A tryptophan on a helix of the target, 3-hydroxyacyl-[acyl-carrier-protein] dehydratase from the Terrabacteria group, meets all three CDR loops of the starting nanobody. All structures and outcomes here are computed predictions, and no binding was measured.

Target: MTTPATPTSAPLSFDANAIRALLPHRWPMLLVDRAYDVIPGKSGYGIKNVTISEPYFAGHYPDQSIMPGVLIVEAMAQLTAVVYASAWLAEAGQSGEAEVAARVGYLGAIRQMKFSRLVVPGDRLTMKVELGRPFDRLTPVTVQASVDGELAAKGSLTVSERTAGDPSGLQ

Starting binder: QLQLVESGGGLVQAGGSMRLSCAASGFDNYQAGGWHRQAPGKQRELVAKILVDYTKYDDSVKGRFTISRDNTKNTVYLQMNSLKVEDTAVYYCAAVRFGAFGHPEYWGQGTQVTVSS

The two are predicted to dock like this:
């Protein structure tokens, strides 16, 4: 028997249509095609199919199409947001008279990010994120991305939690 | 914007069945929703949640109640079977819209379910 603080639900998966319901991002900034083995609020895997039709290849770089490292980080942050949104399912019930404050995660920091392989059109980027224990409304997140089993990026993010409706958070 | 309209409540005898509906208007992506209930003198409590096709139930209703959704009608349902007097409450549907600044929850006005012995 698991404790109330640890979700025990079966792993979740989300196709692209479901991800559009879980994230506010849209083309050309929506970068996660599928999420799978998602443990609500804890961890998950995601897929980004990297294609030549993506608009940033026009500028990065005209002579050689390379996915910008910062967009690899953005894709992993979006997968993190999917894991965050899925935690809503595991949450206990809410009081009916009180306004429900949803937790909101913003990217607060990128830490010790290393890129070890170029990512190019035709690659399938497989991402993994793991949410650590929150401290003072900051959540450390371990992130990595691979192509065909070869590591492309690894590091950590800090997610800054804020009450819904506060526009002062980072986007 | 997003509005939720419950229907299907009323009076039913113990052991009976009832289906509640919650129709969303304002957008067509109602993939995260739920039902809560509030009995007289008690706090509103979770009955069931649905996220895409994944569900969670309060222990008091497992095996008797089923939450489901119909994407084509932007509607979430609660099928209630083997009803008990203790199920008497105002039932509220909820929807969640995931956004950059939070996950605001939207609530319906509630529908009365009364289970008579």
């Amino acid at each position: 028997m698991t404790t109330p603080a640890t979700p025990t639900s079966a792993p979740l998966s989300f196709d692209a249509n479901a991800i559009r319901a879980l994230l506010p991002h849209r083309w050309p900034m929506l970068l996660v095609d599928r999420a799978y083995d998602v443990i609500p609020g804890k961890s998950g895997y995601g897929i980004k199919n990297v294609t030549i039709s993506e608009p940033y290849f026009a500028g990065h770089y005209p002579d050689q199409s390379i996915m910008p490292g910062v967009l690899i980080v953005e894709a992993m942050a979006q997968l993190t947001a999917v894991v965050y949104a899925s935690a809503w399912l595991a949450e206990a019930g809410q009081s009916g008279e009180a306004e429900v404050a949803a937790r909101v995660g913003y990217l607060g920091a990128i830490r010790q990010m290393k890129f070890s392989r170029l990512v190019v059109p035709g690659d399938r980027l497989t991402m993994k994120v793991e949410l650590g224990r929150p401290f003072d409304r900051l959540t450390p997140v371990t992130v990595q991305a691979s192509v065909d089993g070869e590591l492309a990026a690894k590091g950590s993010l800090t997610v800054s939690e804020r009450t819904a409706g506060d526009p002062s958070g980072l986007q | 914007q997003l509005q939720l309209v419950e229907s299907g409540g009323g009076l039913v005898q113990a052991g009976g069945s009832m289906r509640l509906s919650c129709a969303a208007s304002g957008f067509d992506n109602y993939q995260a929703g739920g039902w809560h209930r509030q009995a007289p003198g008690k706090q509103r409590e979770l009955v069931a949640k649905i996220l895409v096709d994944y569900t969670k139930y309060d222990d008091s209703v497992k095996g008797r109640f089923t939450i489901s959704r119909d994407n084509t009608k932007n509607t979430v349902y609660l099928q209630m079977n083997s009803l008990k007097v203790e199920d008497t409450a105002v039932y509220y549907c909820a929807a969640v819209r995931f956004g950059a600044f939070g996950h605001p929850e939207y609530w319906g006005q509630g529908t009365q379910v009364t289970v008579s012995s």

Numbering is sequential along each chain, with no antibody scheme applied. The tryptophan, target Trp88, lies against binder Ala32, Lys49, Leu51, Val96 and Phe98. All mutations are in the binder, and each design is made from and compared with the running best, initially the starting binder.

## Design 1: positions 32 and 105

With proline in place of Ala32 in CDR1 and aspartate in place of Glu105 in CDR3, the design ranks far lower. Ala32 originally rests on target Trp88, while Glu105 only grazes target Trp88 and Gln94. The variant has no reliable placement, leaving its new contacts unknown.

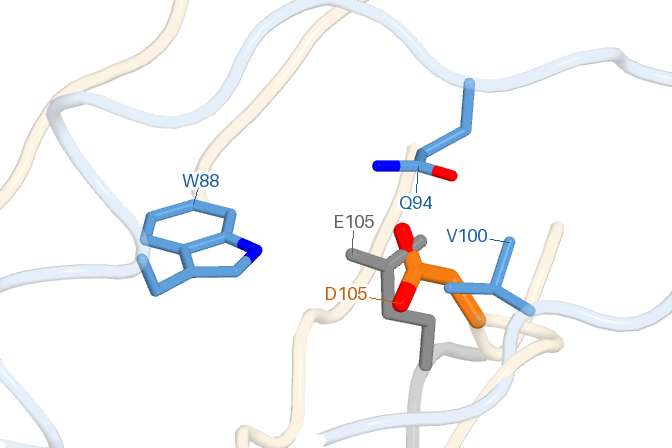
Aspartate (new, orange) in place of Glu105 (old, gray), overlaid on the earlier pose near target Trp88, Gln94 and Val100 (blue). Dashes in these pictures mark polar contacts in a single prediction; the discussion ignores those that don't recur across predictions.

## Design 2: positions 54, 56 and 102

Leucine in place of Tyr54, arginine in place of Lys56 and tyrosine in place of Gly102 greatly reduce predicted binding. In CDR2, Tyr54 originally covers target Leu12, Phe14 and Leu89, and Lys56 hydrogen-bonds to the target backbone at Ala90 and Glu91. Gly102 in CDR3 makes little contact. No dependable complex emerges, and the three effects cannot be separated.

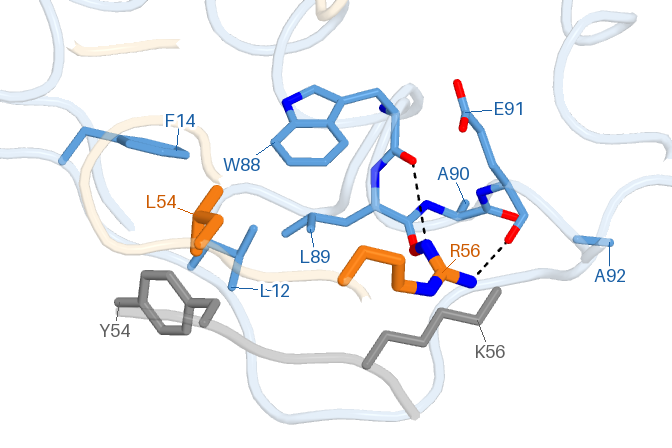
Leucine in place of Tyr54 and arginine in place of Lys56, with target Phe14, Leu89 and Glu91.

## Design 3: positions 50, 100 and 101

A design with leucine in place of Ile50, lysine in place of Ala100 and isoleucine in place of Phe101 scores far below the running best. Ile50 and Ala100 previously skim the target, and Phe101 touches target Gln171. The new arrangement is uncertain, though a long, charged lysine may fit poorly near target Pro24 and Val104.

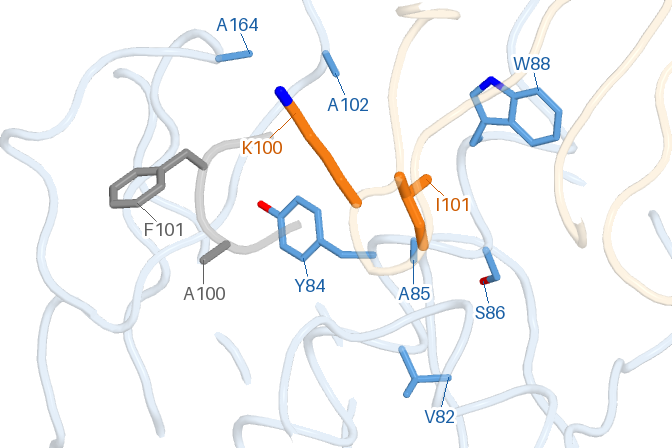
Isoleucine in place of Phe101 and lysine in place of Ala100, overlaid on the earlier pose with target Tyr84, Ala85 and Trp88.

## Design 4: position 32

Tyrosine in place of Ala32 is expected to hurt. Alanine sets only a methyl group against target Trp88, and with tyrosine the binder cannot be placed confidently. There may be too little room for the ring.

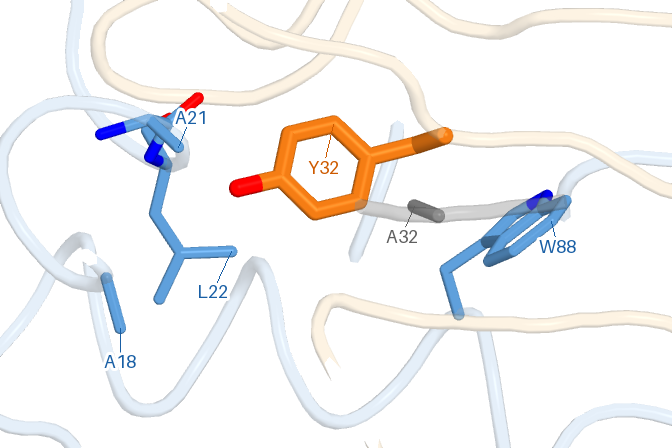
Tyrosine in place of Ala32, with target Ala21, Leu22 and Trp88.

## Design 5: positions 56, 103 and 105

With alanine in place of Lys56, arginine in place of His103 and aspartate in place of Glu105, computed binding goes down sharply. Binder His103 originally lies on target Ala102 and hydrogen-bonds to the backbone of target Arg103, while Lys56 leans on target Leu89. The new pose is too uncertain to explain the loss.

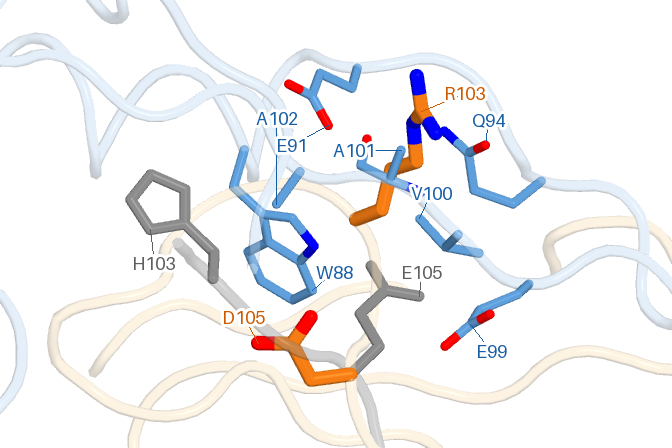
Arginine in place of His103 and aspartate in place of Glu105, overlaid on the earlier pose with target Trp88, Glu91 and Ala102.

## Design 6: position 32

Proline in place of Ala32, on its own, ranks far lower. The alanine's contact with target Trp88 gives way to an unresolved interface, so this mutation could suffice to explain design 1. Proline restricts the backbone and tyrosine adds bulk, suggesting that this position needs a small residue with an ordinary backbone.

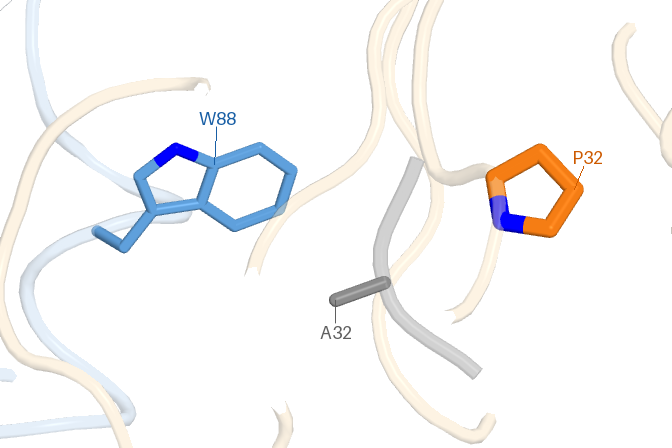
Proline in place of Ala32, overlaid on the earlier pose with target Trp88.

## Design 7: positions 49, 52 and 98

Arginine in place of Lys49, serine in place of Val52 and leucine in place of Phe98 are expected to hurt greatly. Lys49 originally hydrogen-bonds to the target backbone at Trp88 and Glu91, Val52 meets target Phe14 and Ala18, and Phe98 fits among target Leu22, Ala85 and Trp88. Lost nonpolar packing may contribute, but there is no trustworthy new pose to confirm it.

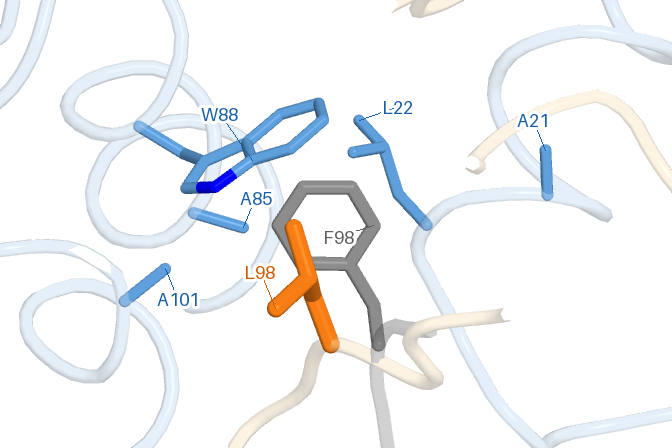
Leucine in place of Phe98, with target Leu22, Ala85 and Trp88.

## Design 8: positions 32, 102 and 103

Combining proline in place of Ala32, serine in place of Gly102 and arginine in place of His103 scores far below the running best. The old contacts with target Trp88 and Ala102 can no longer be traced reliably. Since the proline alone causes a large drop, this says little about the other mutations.

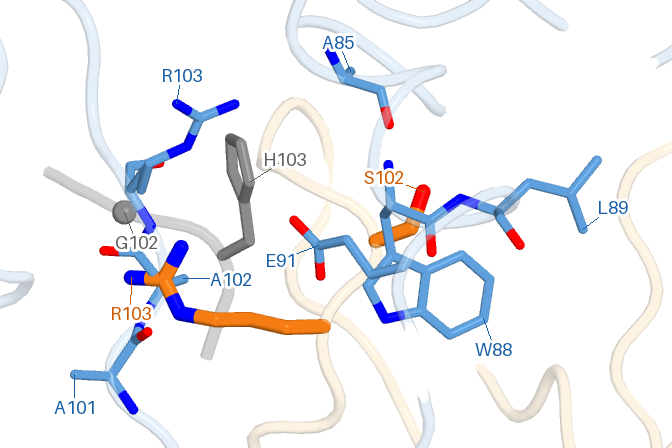
Arginine in place of His103 and serine in place of Gly102, overlaid on the earlier pose with target Trp88, Glu91 and Ala102.

## Design 9: positions 97 and 102

With glutamate in place of Arg97 and serine in place of Gly102, predicted binding is improved, and both mutations carry forward. Position 97 has no steady target contact before or after, and serine, like glycine, only brushes the surface.

The pose shifts, however. Binder Phe101 now packs against Thr80, Ala81 and Tyr84 on the target helix, while framework Leu46 leaves target Gly93. Burying the phenyl ring plausibly explains the gain, though neither mutation can be credited alone.

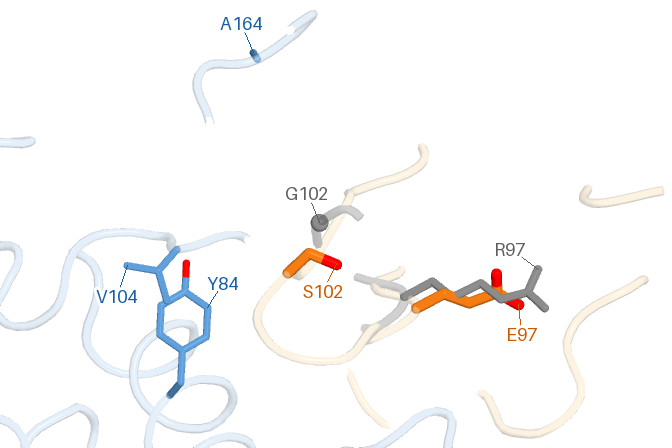
Serine in place of Gly102 and glutamate in place of Arg97, with target Tyr84 and Val104.

## Design 10: positions 50 and 103

Methionine in place of Ile50 and phenylalanine in place of His103 rank far lower than the new running best. Position 50 remains marginal. His103, which in the shifted pose rests on target Trp88, becomes a ring that instead meets target Ala85, Val100 and Val104. Binder Phe101 loses its helix contacts, a likely cost.

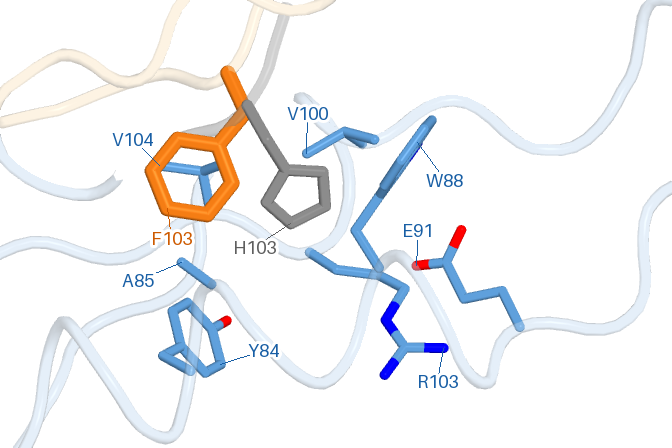
Phenylalanine in place of His103, with target Ala85, Trp88, Val100 and Val104.

## Design 11: positions 33, 52 and 100

With methionine in place of Gly33, aspartate in place of Val52 and glycine in place of Ala100, computed binding goes down steeply. Gly33 and Ala100 previously make only glancing contact, and the variant finds no convincing pose. Possible causes are added bulk beside target Trp88 and a charge where Val52 covers nonpolar target Phe14 and Ala18.

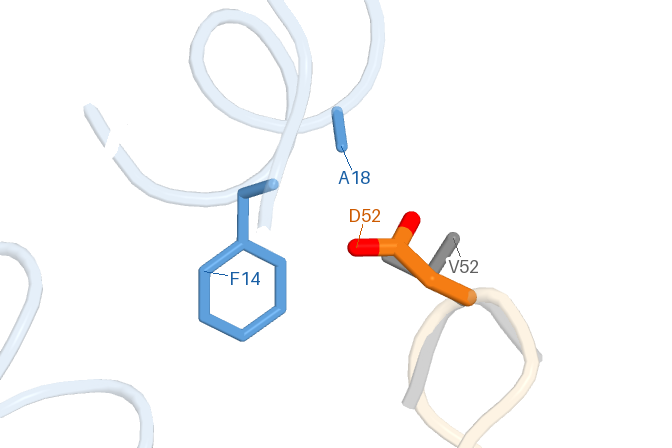
Aspartate in place of Val52, overlaid on the earlier pose with target Phe14 and Ala18.

## Design 12: positions 57, 99 and 102

Lysine in place of Tyr57, arginine in place of Gly99 and aspartate in place of Ser102 reduce predicted binding. Old and new residues touch the target lightly at most, and Asp102 nears target Arg162 without forming a salt bridge. The binder shifts and its His103 comes off target Trp88, which may account for the drop.

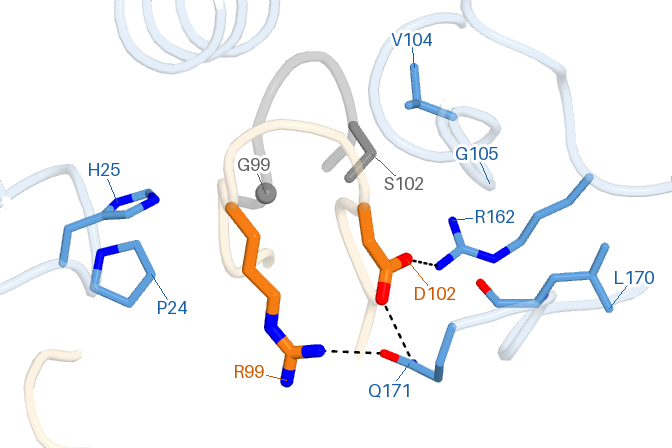
Aspartate in place of Ser102 and arginine in place of Gly99, with the old binder overlaid on the new pose near target Pro24, Val104 and Arg162.

## Design 13: positions 29, 98 and 105

Arginine in place of Asn29, tyrosine in place of Phe98 and valine in place of Glu105 leave predicted binding essentially unchanged. Where Asn29 hardly makes contact, Arg29 packs against target Ala21 and Pro24, but approaches the like charge of target Arg26. Tyr98 trades contact with target Trp88 for a hydrogen bond to the backbone of target Ala85. Val105 packs against that tryptophan, where glutamate made a hydrogen bond. Gains and losses appear to cancel, and the mutations are not kept.

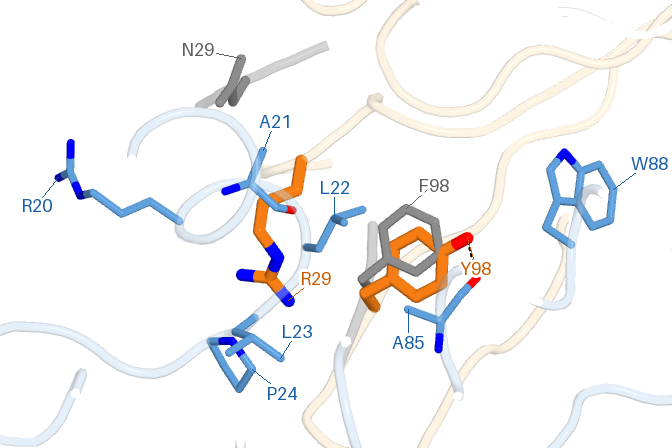
Tyrosine in place of Phe98 and arginine in place of Asn29, with target Ala21, Pro24, Ala85 and Trp88.

## Design 14: positions 54 and 102

Glutamate in place of Tyr54 with arginine in place of Ser102 scores far below the running best. Tyr54 previously covers target Leu12 and Phe14, a greasy patch probably unsuited to a carboxylate. Arginine may also crowd the space that serine occupies near target Tyr84 and Val104. Without a credible new pose, both explanations remain tentative.

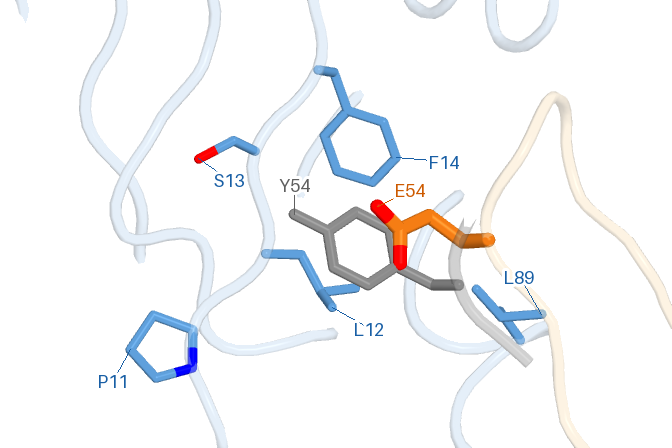
Glutamate in place of Tyr54, with target Leu12, Phe14 and Leu89.

## Design 15: position 103

Arginine in place of His103 ranks higher and joins the running best. It keeps the histidine's packing on target Trp88, lies along target Tyr84, hydrogen-bonds to that tyrosine's side chain and backbone, and forms a salt bridge with target Glu91. A long chain with a positive tip appears well matched to aromatic rings beside an acid. Designs 5 and 8 contain the same mutation, but alongside others and before the pose shift.

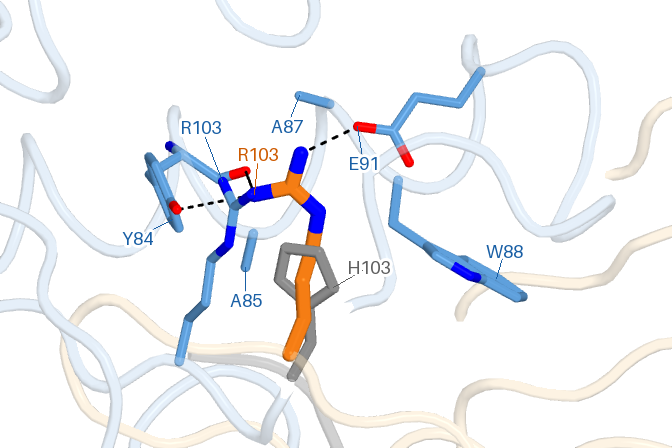
Arginine in place of His103, with target Tyr84, Trp88 and Glu91.

## Design 16: positions 99, 104 and 105

With leucine in place of Gly99, leucine in place of Pro104 and aspartate in place of Glu105, computed binding goes up, and all three are kept. Position 99 still only grazes target Pro24. Leu104 packs against target Ala102, whereas proline had no steady partner. Position 105 exchanges its hydrogen bond to target Trp88 for a backbone-to-backbone bond with target Ala101.

Elsewhere in the binder, Phe98 regains target Trp88, Phe101 reaches target Leu107 and Ser102 bonds to the backbone of target Gly105, although Arg103 loses its bond to the backbone of target Tyr84. Removing proline may let CDR3 align with the target strand, but no variant tests that alone.

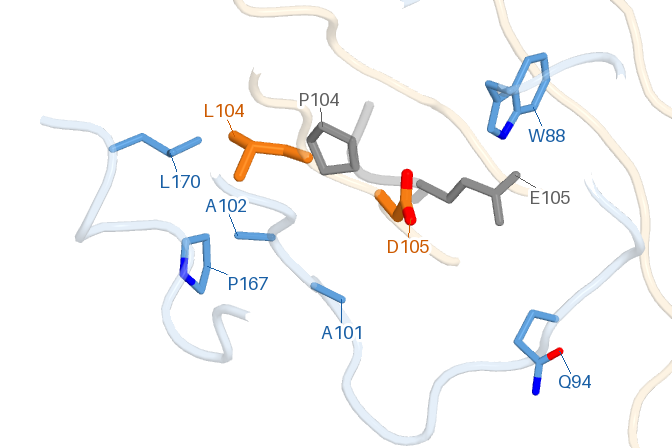
Aspartate in place of Glu105 and leucine in place of Pro104, with target Trp88, Ala101 and Ala102.

## Design 17: positions 54, 56 and 100

Isoleucine in place of Tyr54, valine in place of Lys56 and glycine in place of Ala100 are together expected to help, and are retained. Ile54 sits against target Phe14 and Leu89, giving up tyrosine's contacts with target Thr6, Leu12 and Ser13. Val56 loses lysine's bond to the backbone of target Ala90 and merely skims target Leu89. Gly100 loosens the contact with target Pro24. Contacts are mostly lost, so they do not explain the gain.

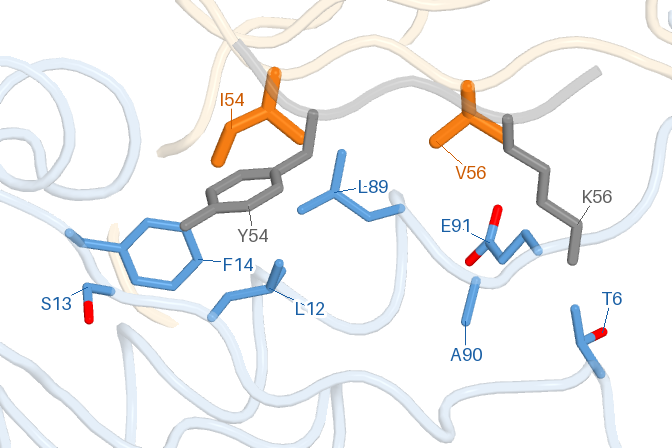
Isoleucine in place of Tyr54 and valine in place of Lys56, with target Phe14, Leu89 and Ala90.

## What the predictions favor

Design 17 is the overall best and ranks far higher than the starting binder. It also carries the mutations of designs 9, 15 and 16.

Final binder: QLQLVESGGGLVQAGGSMRLSCAASGFDNYQAGGWHRQAPGKQRELVAKILVDITVYDDSVKGRFTISRDNTKNTVYLQMNSLKVEDTAVYYCAAVEFLGFSRLDYWGQGTQVTVSS

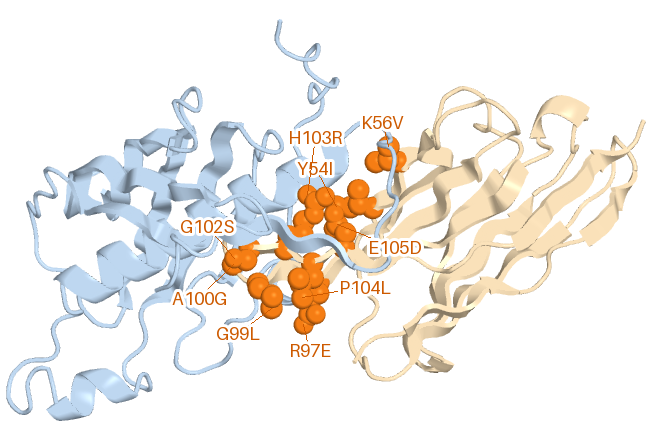
The final complex, with the target pale blue, the binder pale orange and side chains that differ from the start as orange spheres.

The predictions favor enclosing target Trp88 with the binder's small Ala32, nonpolar Val96 and Phe98, and long Lys49 and Arg103. Alanine at 32 and arginine at 103, which also pairs with target Glu91, have support from single mutations. The other preferences are inferred from contacts and combined changes.

In CDR2, the favored residues are the aliphatic Leu51, Val52 and Ile54, covering target Phe14, Ala18, Leu22 and Leu89. In CDR3, an aromatic Phe101 lodges between the target's helix and strands, flanked by small Gly100 and Ser102. The binder backbone at 101, 103, 105 and 107 pairs with target Gly105, Arg103, Ala101 and Glu99, respectively, while nonpolar Leu104 covers target Ala102.

The predictions disfavor proline or a bulky ring at binder position 32. Less certainly, they argue against acids at 52 and 54, large or charged residues at 102, and mutations that pull Phe101 off the target helix.